Biochemist: What are we starting from?

The target, a DUF2283 domain-containing protein from Methanobacterium paludis: MVLSMKKSNVELSFDMDYDYDYQNDSLFLYITDDYDYKRSLRLDNDLILDFDESNVPVAMEILHASKRFNTARLNLRKPLGLNMNIEIGKDYIRIKAAFNINIRNKPTPLELNAEGENSINLPSCATHFAAVA

The starting nanobody, numbered sequentially rather than by an antibody scheme: QVQLVQSGGGLVQAGGSLRLSCAASVRISSLRSMGWYRQAPGKQRELVADIYGDEFAIYADSGKGRFTISRDNAKNTVYLQMNRLKPEDTAVYYCHAQRPGTLSDLAWGQGTQVTVSS

Structural biologist: All structures and outcomes here are computed, not measured. The nanobody sits mostly against target strands. In CDR1, R32 lies against target F28, Y37 and D50, forming salt bridges with D50 and E61. In CDR2, Y52, F56 and I58 gather around target I48. In CDR3, P100 and G101 meet target Y37 and Y35, while L103 rests on D19, S26 and F28. Each round mutates the best design so far, the parent.

Biochemist: The first mutation is S33->K, at a CDR1 serine with no persistent target contact. What happens?

Structural biologist: Predicted binding is stronger, and K33 is kept. It forms a salt bridge with target E61. Lysine's length and positive charge probably let it engage an acid that serine could not.

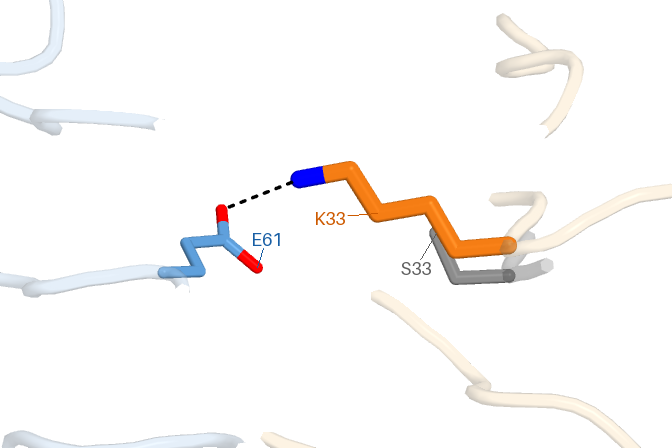
S33->K beside target E61, with the old side chain gray, the new one orange and the target blue. Only one of the repeated predictions is pictured each time, with dashes for its possible hydrogen bonds; the text follows the consensus of the predictions, so the two can differ.

Biochemist: Next is F56->K/L103->Q. F56 lies against target S40, L41, R42 and I48, while L103 only grazes target Y30 in this parent.

Structural biologist: That is a much poorer predicted binder. Neither new residue holds a contact. Both mutations replace hydrophobic side chains with polar ones, and lysine may also be repelled by target R42, but their effects cannot be separated.

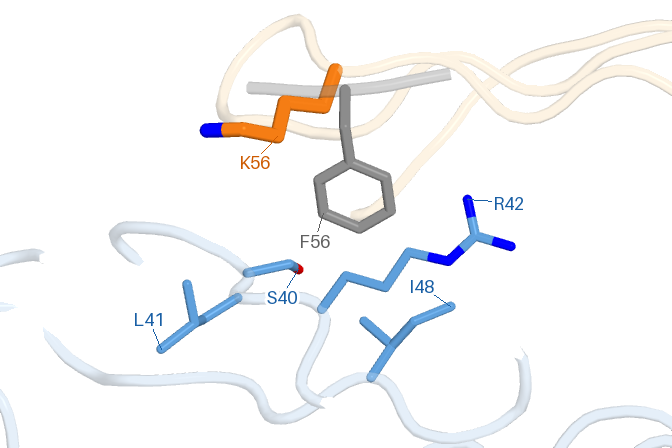
F56->K with target S40, L41, R42 and I48.

Biochemist: What about I58->V/S104->K? I58 rests on target R42, and S104 in CDR3 brushes target D19.

Structural biologist: The prediction is essentially unchanged, so the parent stays. V58 rests on target L63 instead, perhaps an even trade. K104 still only brushes D19, so an opposite charge nearby does not guarantee a salt bridge.

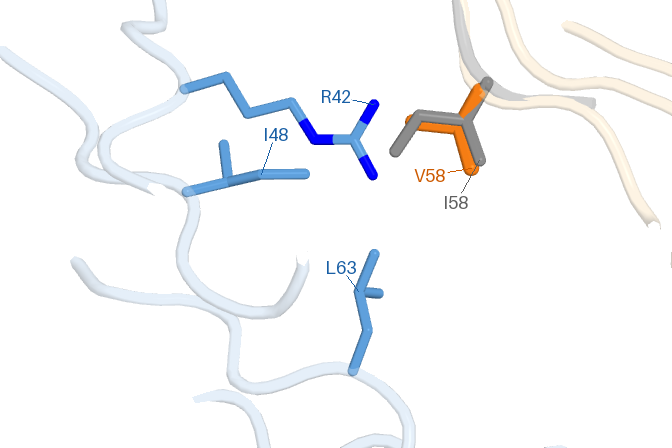
I58->V with target R42, I48 and L63.

Biochemist: And L31->I/I58->V? L31 in CDR1 skims target Y37, and I58 again starts on target R42.

Structural biologist: It ties with the parent in silico and is not kept. I31 still skims Y37, and V58 lightly touches target R42, I48 and L63. Both positions seem to tolerate a conservative hydrophobic swap.

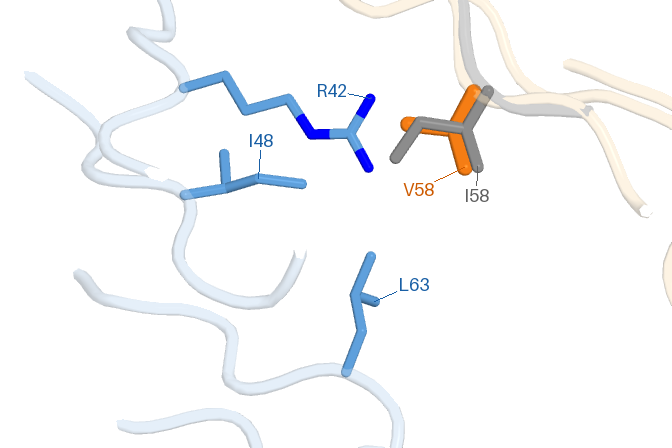
I58->V, from the L31->I pairing, with target R42, I48 and L63.

Biochemist: Now R32->H/Y52->R. R32 lies against target F28, Y37 and E61, with salt bridges to D50 and E61. Y52 touches target S40 and I48 and hydrogen-bonds to E61.

Structural biologist: It comes out far behind in the prediction, with no reliable binding arrangement. Histidine is shorter than arginine and mostly uncharged, while R52 would bring charge beside the hydrophobic I48. Either could be responsible.

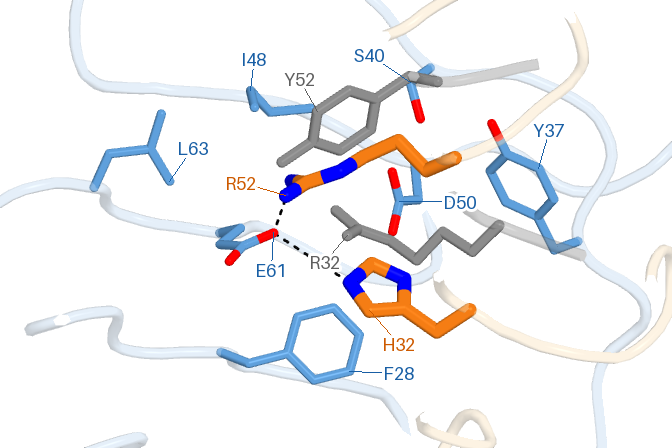
R32->H/Y52->R with target F28, Y37, S40, I48, D50, E61 and L63.

Biochemist: How does R32->H/F56->W fare? R32 starts with those same salt bridges, and F56 covers target S40 through R42 and I48.

Structural biologist: Predicted binding is much weaker. H32 touches target F28 and hydrogen-bonds to D50 and E61, but the salt bridges are gone. W56 lies on target R42, N45, I48 and L63, while Y52 loses target S40 and I58 loses R42. Hydrogen bonds may be a poor substitute for charge pairing, and tryptophan may displace its neighbours.

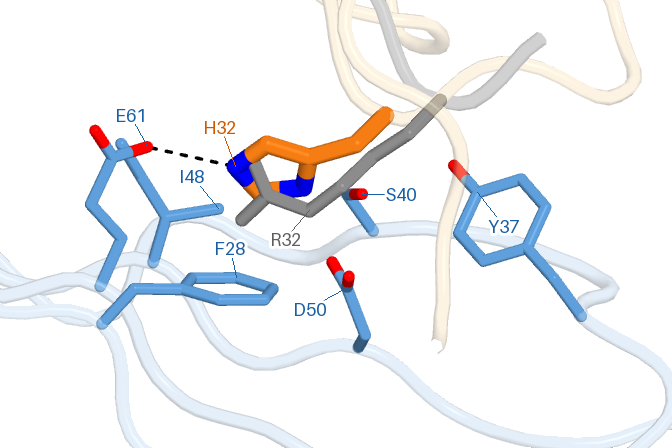
R32->H with target F28, Y37, S40, I48, D50 and E61.

Biochemist: Then R32->H/Y52->M, changing the arginine on target D50 and E61 and the tyrosine on target S40, I48 and E61?

Structural biologist: It underperforms severely in silico, and the nanobody cannot be placed with confidence. Histidine at 32 has now fared badly with three different partners. That casts suspicion on losing arginine, though the mutation never appears alone.

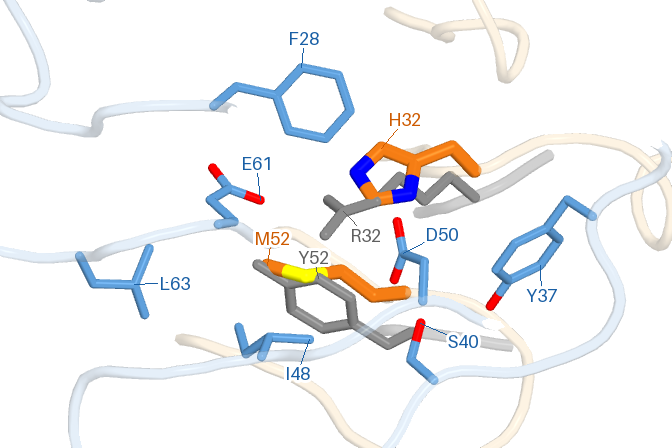
R32->H/Y52->M with target F28, Y37, S40, I48, D50, E61 and L63.

Biochemist: Take K33->D/L103->V. K33 pairs with target E61, and L103 grazes target Y30.

Structural biologist: The pair is predicted to impair binding. V103 settles against target D19 and F28, but D33 holds no contact, R32 loses target F28 and Y52 loses S40. An acid near E61 is the likelier problem, given what lysine gained there.

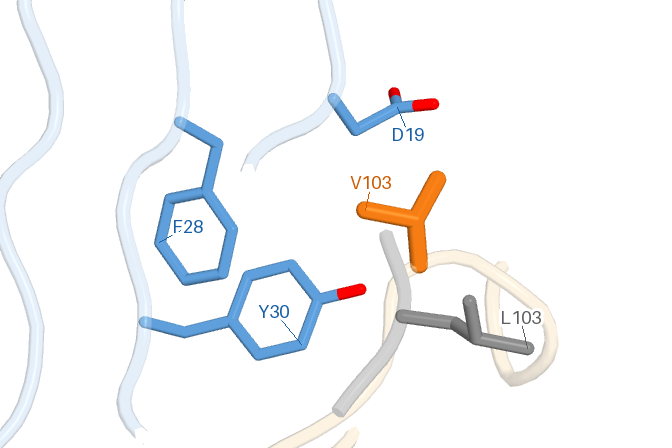
L103->V with target D19, F28 and Y30.

Biochemist: What of E55->D/F56->V, both in CDR2? E55 lies against target R39, and F56 against S40, L41, R42 and I48.

Structural biologist: It comes out ahead in the prediction and becomes the parent. D55 has no lasting contact, V56 only brushes target S40, R42 and I48, and Y52 loses S40. However, the binder's G53 gains a backbone hydrogen bond to target Y37, and I58 reaches target L63. Smaller side chains may let the loop seat better, though neither mutation can be credited alone.

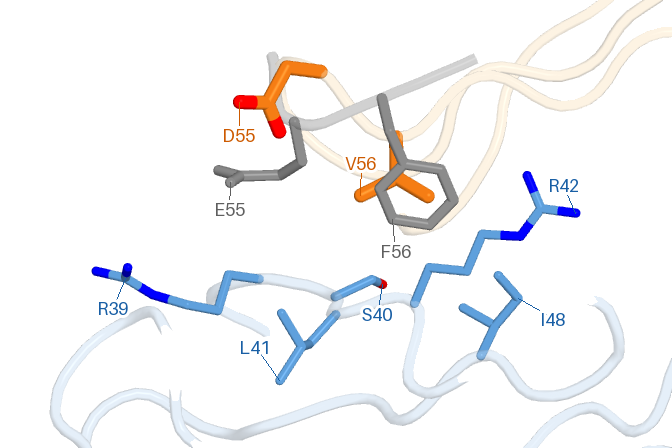
E55->D/F56->V with target R39, S40, L41, R42 and I48.

Biochemist: Next comes L31->W/V56->D. L31 skims target Y37, and V56 has those light contacts with target S40, R42 and I48.

Structural biologist: This is a far poorer predicted binder. Yet D56 forms a salt bridge with target R42, R32 sits closer against D50 and E61, and W31 still skims Y37. The contacts don't explain the drop. Partly burying a carboxylate near target I48 might cost more than the bridge returns.

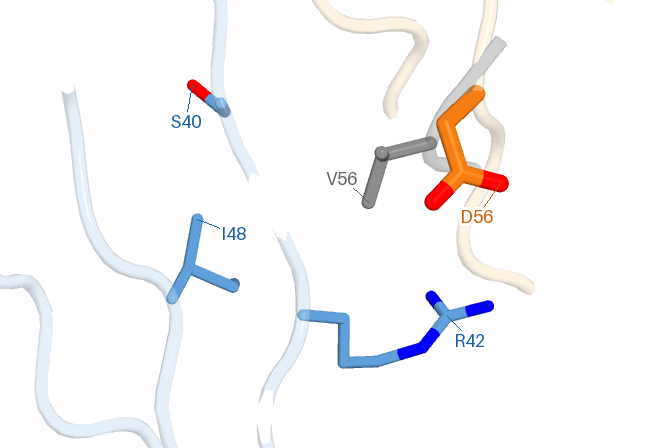
V56->D with target S40, R42 and I48.

Biochemist: And Y52->V/I58->E? Y52 touches target I48 and E61, hydrogen-bonding to the latter, while I58 rests on target R42 and L63.

Structural biologist: Predicted binding is about level, so the parent stands. V52 keeps only I48, and E58 forms a salt bridge with R42 while still touching L63. R32 nestles against target D50 and E61, and framework L47 replaces the binder's Y37 against target N24. The tyrosine's hydrogen bond appears dispensable, or its loss is offset.

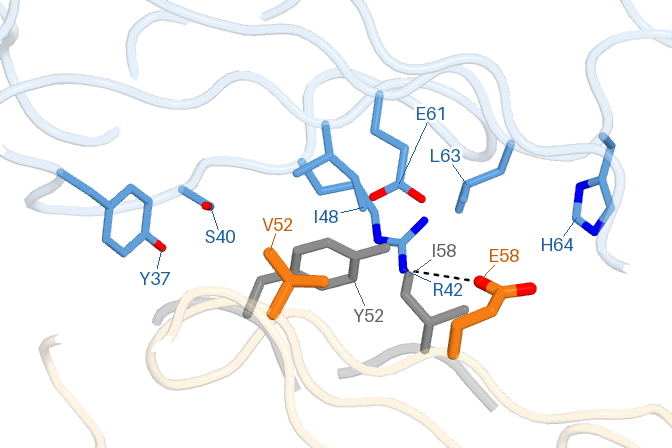
Y52->V/I58->E with target Y37, S40, R42, I48, E61, L63 and H64.

Biochemist: How about S30->K/Y52->V? S30 in CDR1 has no stable contact, and Y52 starts on target I48 and E61 as before.

Structural biologist: It outperforms the parent in silico, and both mutations carry forward. K30 makes no stable contact either. V52 rests on target I48, the changes at R32 and L47 recur, and I58 leaves target R42. Removing the ring may give R32 room against the acids, but that shift also accompanied the previous tie, so it cannot be the whole explanation.

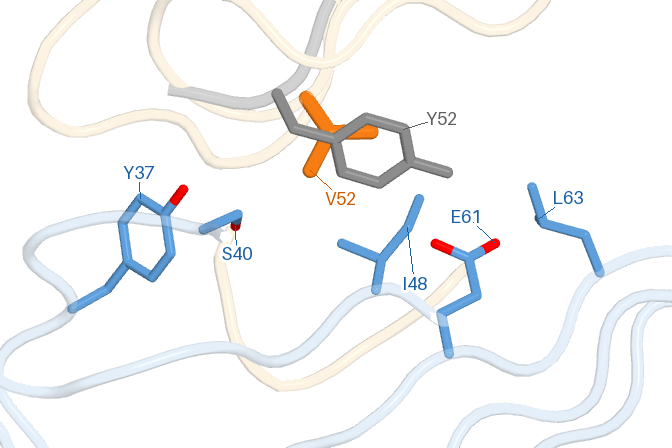
Y52->V with target Y37, S40, I48, E61 and L63.

Biochemist: Then K30->S/L31->F, where K30 has no regular partner and L31 skims target Y37?

Structural biologist: There is little predicted difference, and the parent remains. S30 finds no partner, F31 still skims Y37, and L103 loses target D21. This suggests that K30 contributes little, unless F31 compensates for its removal.

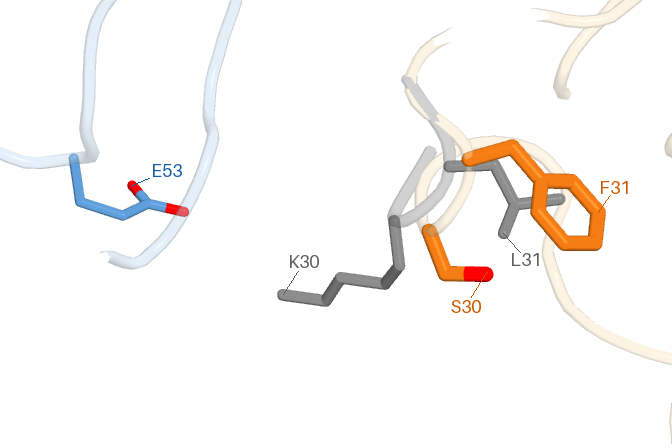
K30->S/L31->F with target E53.

Biochemist: What does V52->Q do by itself? The valine rests on target I48.

Structural biologist: It is predicted to impair binding sharply, leaving no trustworthy placement. As a single mutation, it shows that this position matters. Tyrosine and valine both offer I48 a firm hydrophobic surface, which a flexible, polar glutamine probably cannot.

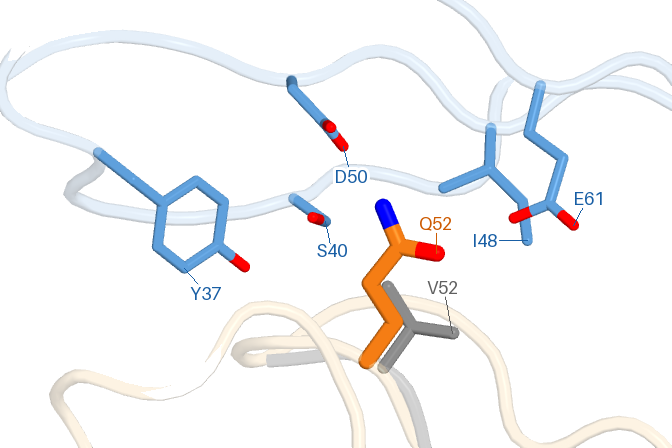
V52->Q overlaid on the parent's pose, with target Y37, S40, I48, D50 and E61.

Biochemist: Now A57->G/I58->F in CDR2. The backbone of A57 hydrogen-bonds to target R42, and I58 lies on target I48 and L63.

Structural biologist: It falls well behind in the prediction. The nanobody shifts, G57 loses the hydrogen bond, and F58 lies on target R42 and N45. L103 gains target Y30, but V56 comes away from S40, R42 and I48. Glycine may loosen the backbone, or the ring may not fit where isoleucine did.

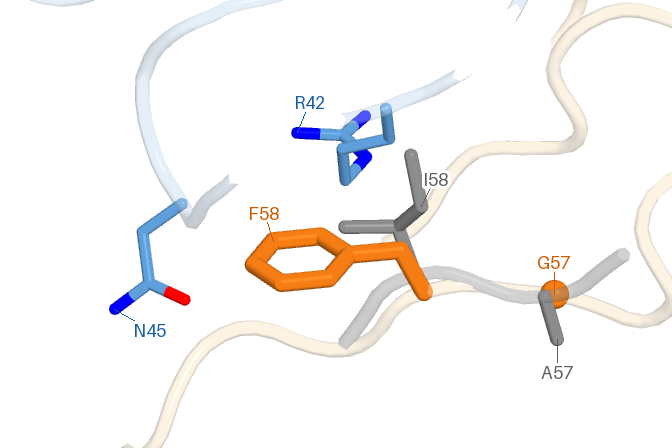
A57->G/I58->F with target R42 and N45, the parent overlaid on the variant's pose.

Biochemist: And R32->V/V56->A? R32 lies against target F28 and Y37 and bridges D50 and E61. In this parent, V56 sits snugly on target S40, L41, R42 and I48.

Structural biologist: Predicted binding is far weaker, and no dependable arrangement emerges. Valine cannot pair with the acids, and alanine offers less hydrophobic surface, so two parts of the interface probably suffer together.

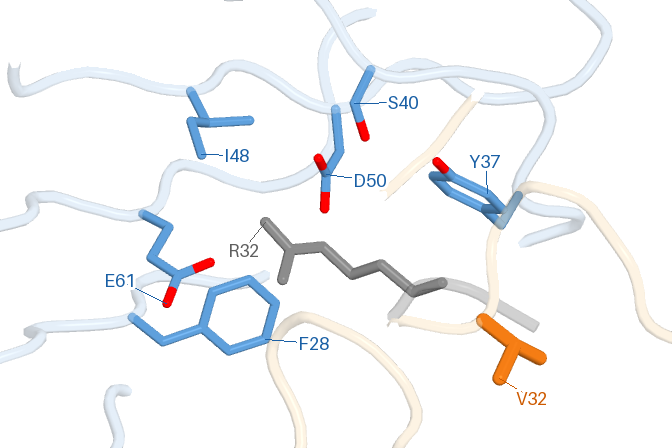
R32->V overlaid on the parent's pose, with target F28, Y37, S40, I48, D50 and E61.

Biochemist: What about R32->N/P100->D? R32 starts with the same contacts, and P100 lies against target Y35 and Y37.

Structural biologist: It underperforms by a wide margin in silico. N32 touches target Y37 and hydrogen-bonds to D50, without salt bridges. D100 only grazes target F28 and Y35, G101 loses its backbone hydrogen bond to Y35, and L103 leaves F28. Besides the missing charge at 32, losing proline's rigid ring may unsettle CDR3.

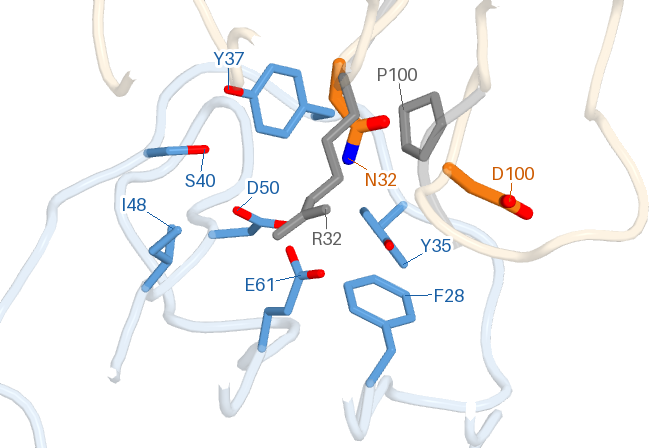
R32->N/P100->D with target F28, Y35, Y37, S40, I48, D50 and E61.

Biochemist: Which design is best overall?

Structural biologist: The one carrying S30->K/S33->K/Y52->V/E55->D/F56->V. It is a far better predicted binder than the start, with a confidently modelled interface.

Its sequence is: QVQLVQSGGGLVQAGGSLRLSCAASVRISKLRKMGWYRQAPGKQRELVADIVGDDVAIYADSGKGRFTISRDNAKNTVYLQMNRLKPEDTAVYYCHAQRPGTLSDLAWGQGTQVTVSS

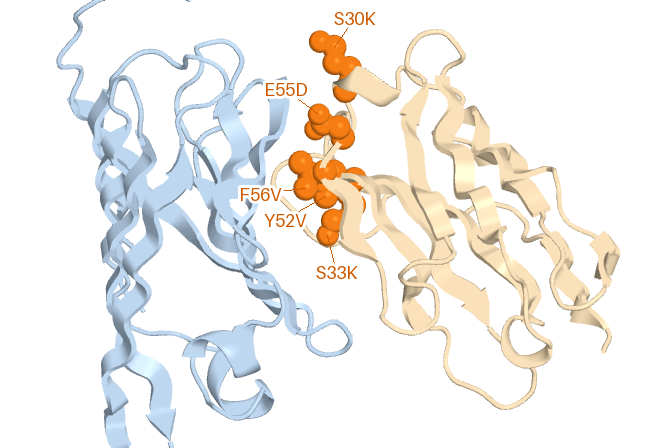
The final complex, with the target pale blue, the binder pale orange and the side chains that differ from the start as orange spheres.

Biochemist: So what does this target want from a binder?

Structural biologist: The predictions favor long, positive side chains facing target D50 and E61. The binder's R32 pairs with both while lying against target F28 and Y37, and K33 adds a bridge to E61. Every variant lacking R32 fares much worse, although each carries a second mutation.

Around target I48, they favor compact hydrophobic residues: V52, V56 and I58, with A57 supplying a backbone hydrogen bond to target R42. In CDR3, they favor keeping P100 and G101 against the target's tyrosines and L103 on target F28. Binder positions 30, 31 and 104 appear peripheral.

The clearest thing to avoid is glutamine at 52. On evidence from paired mutations, the predictions also discourage an acid at 33 or 100, charge or tryptophan at 56, and glycine at 57 combined with phenylalanine at 58. A salt bridge to target R42 brings no net predicted gain in either design that makes one.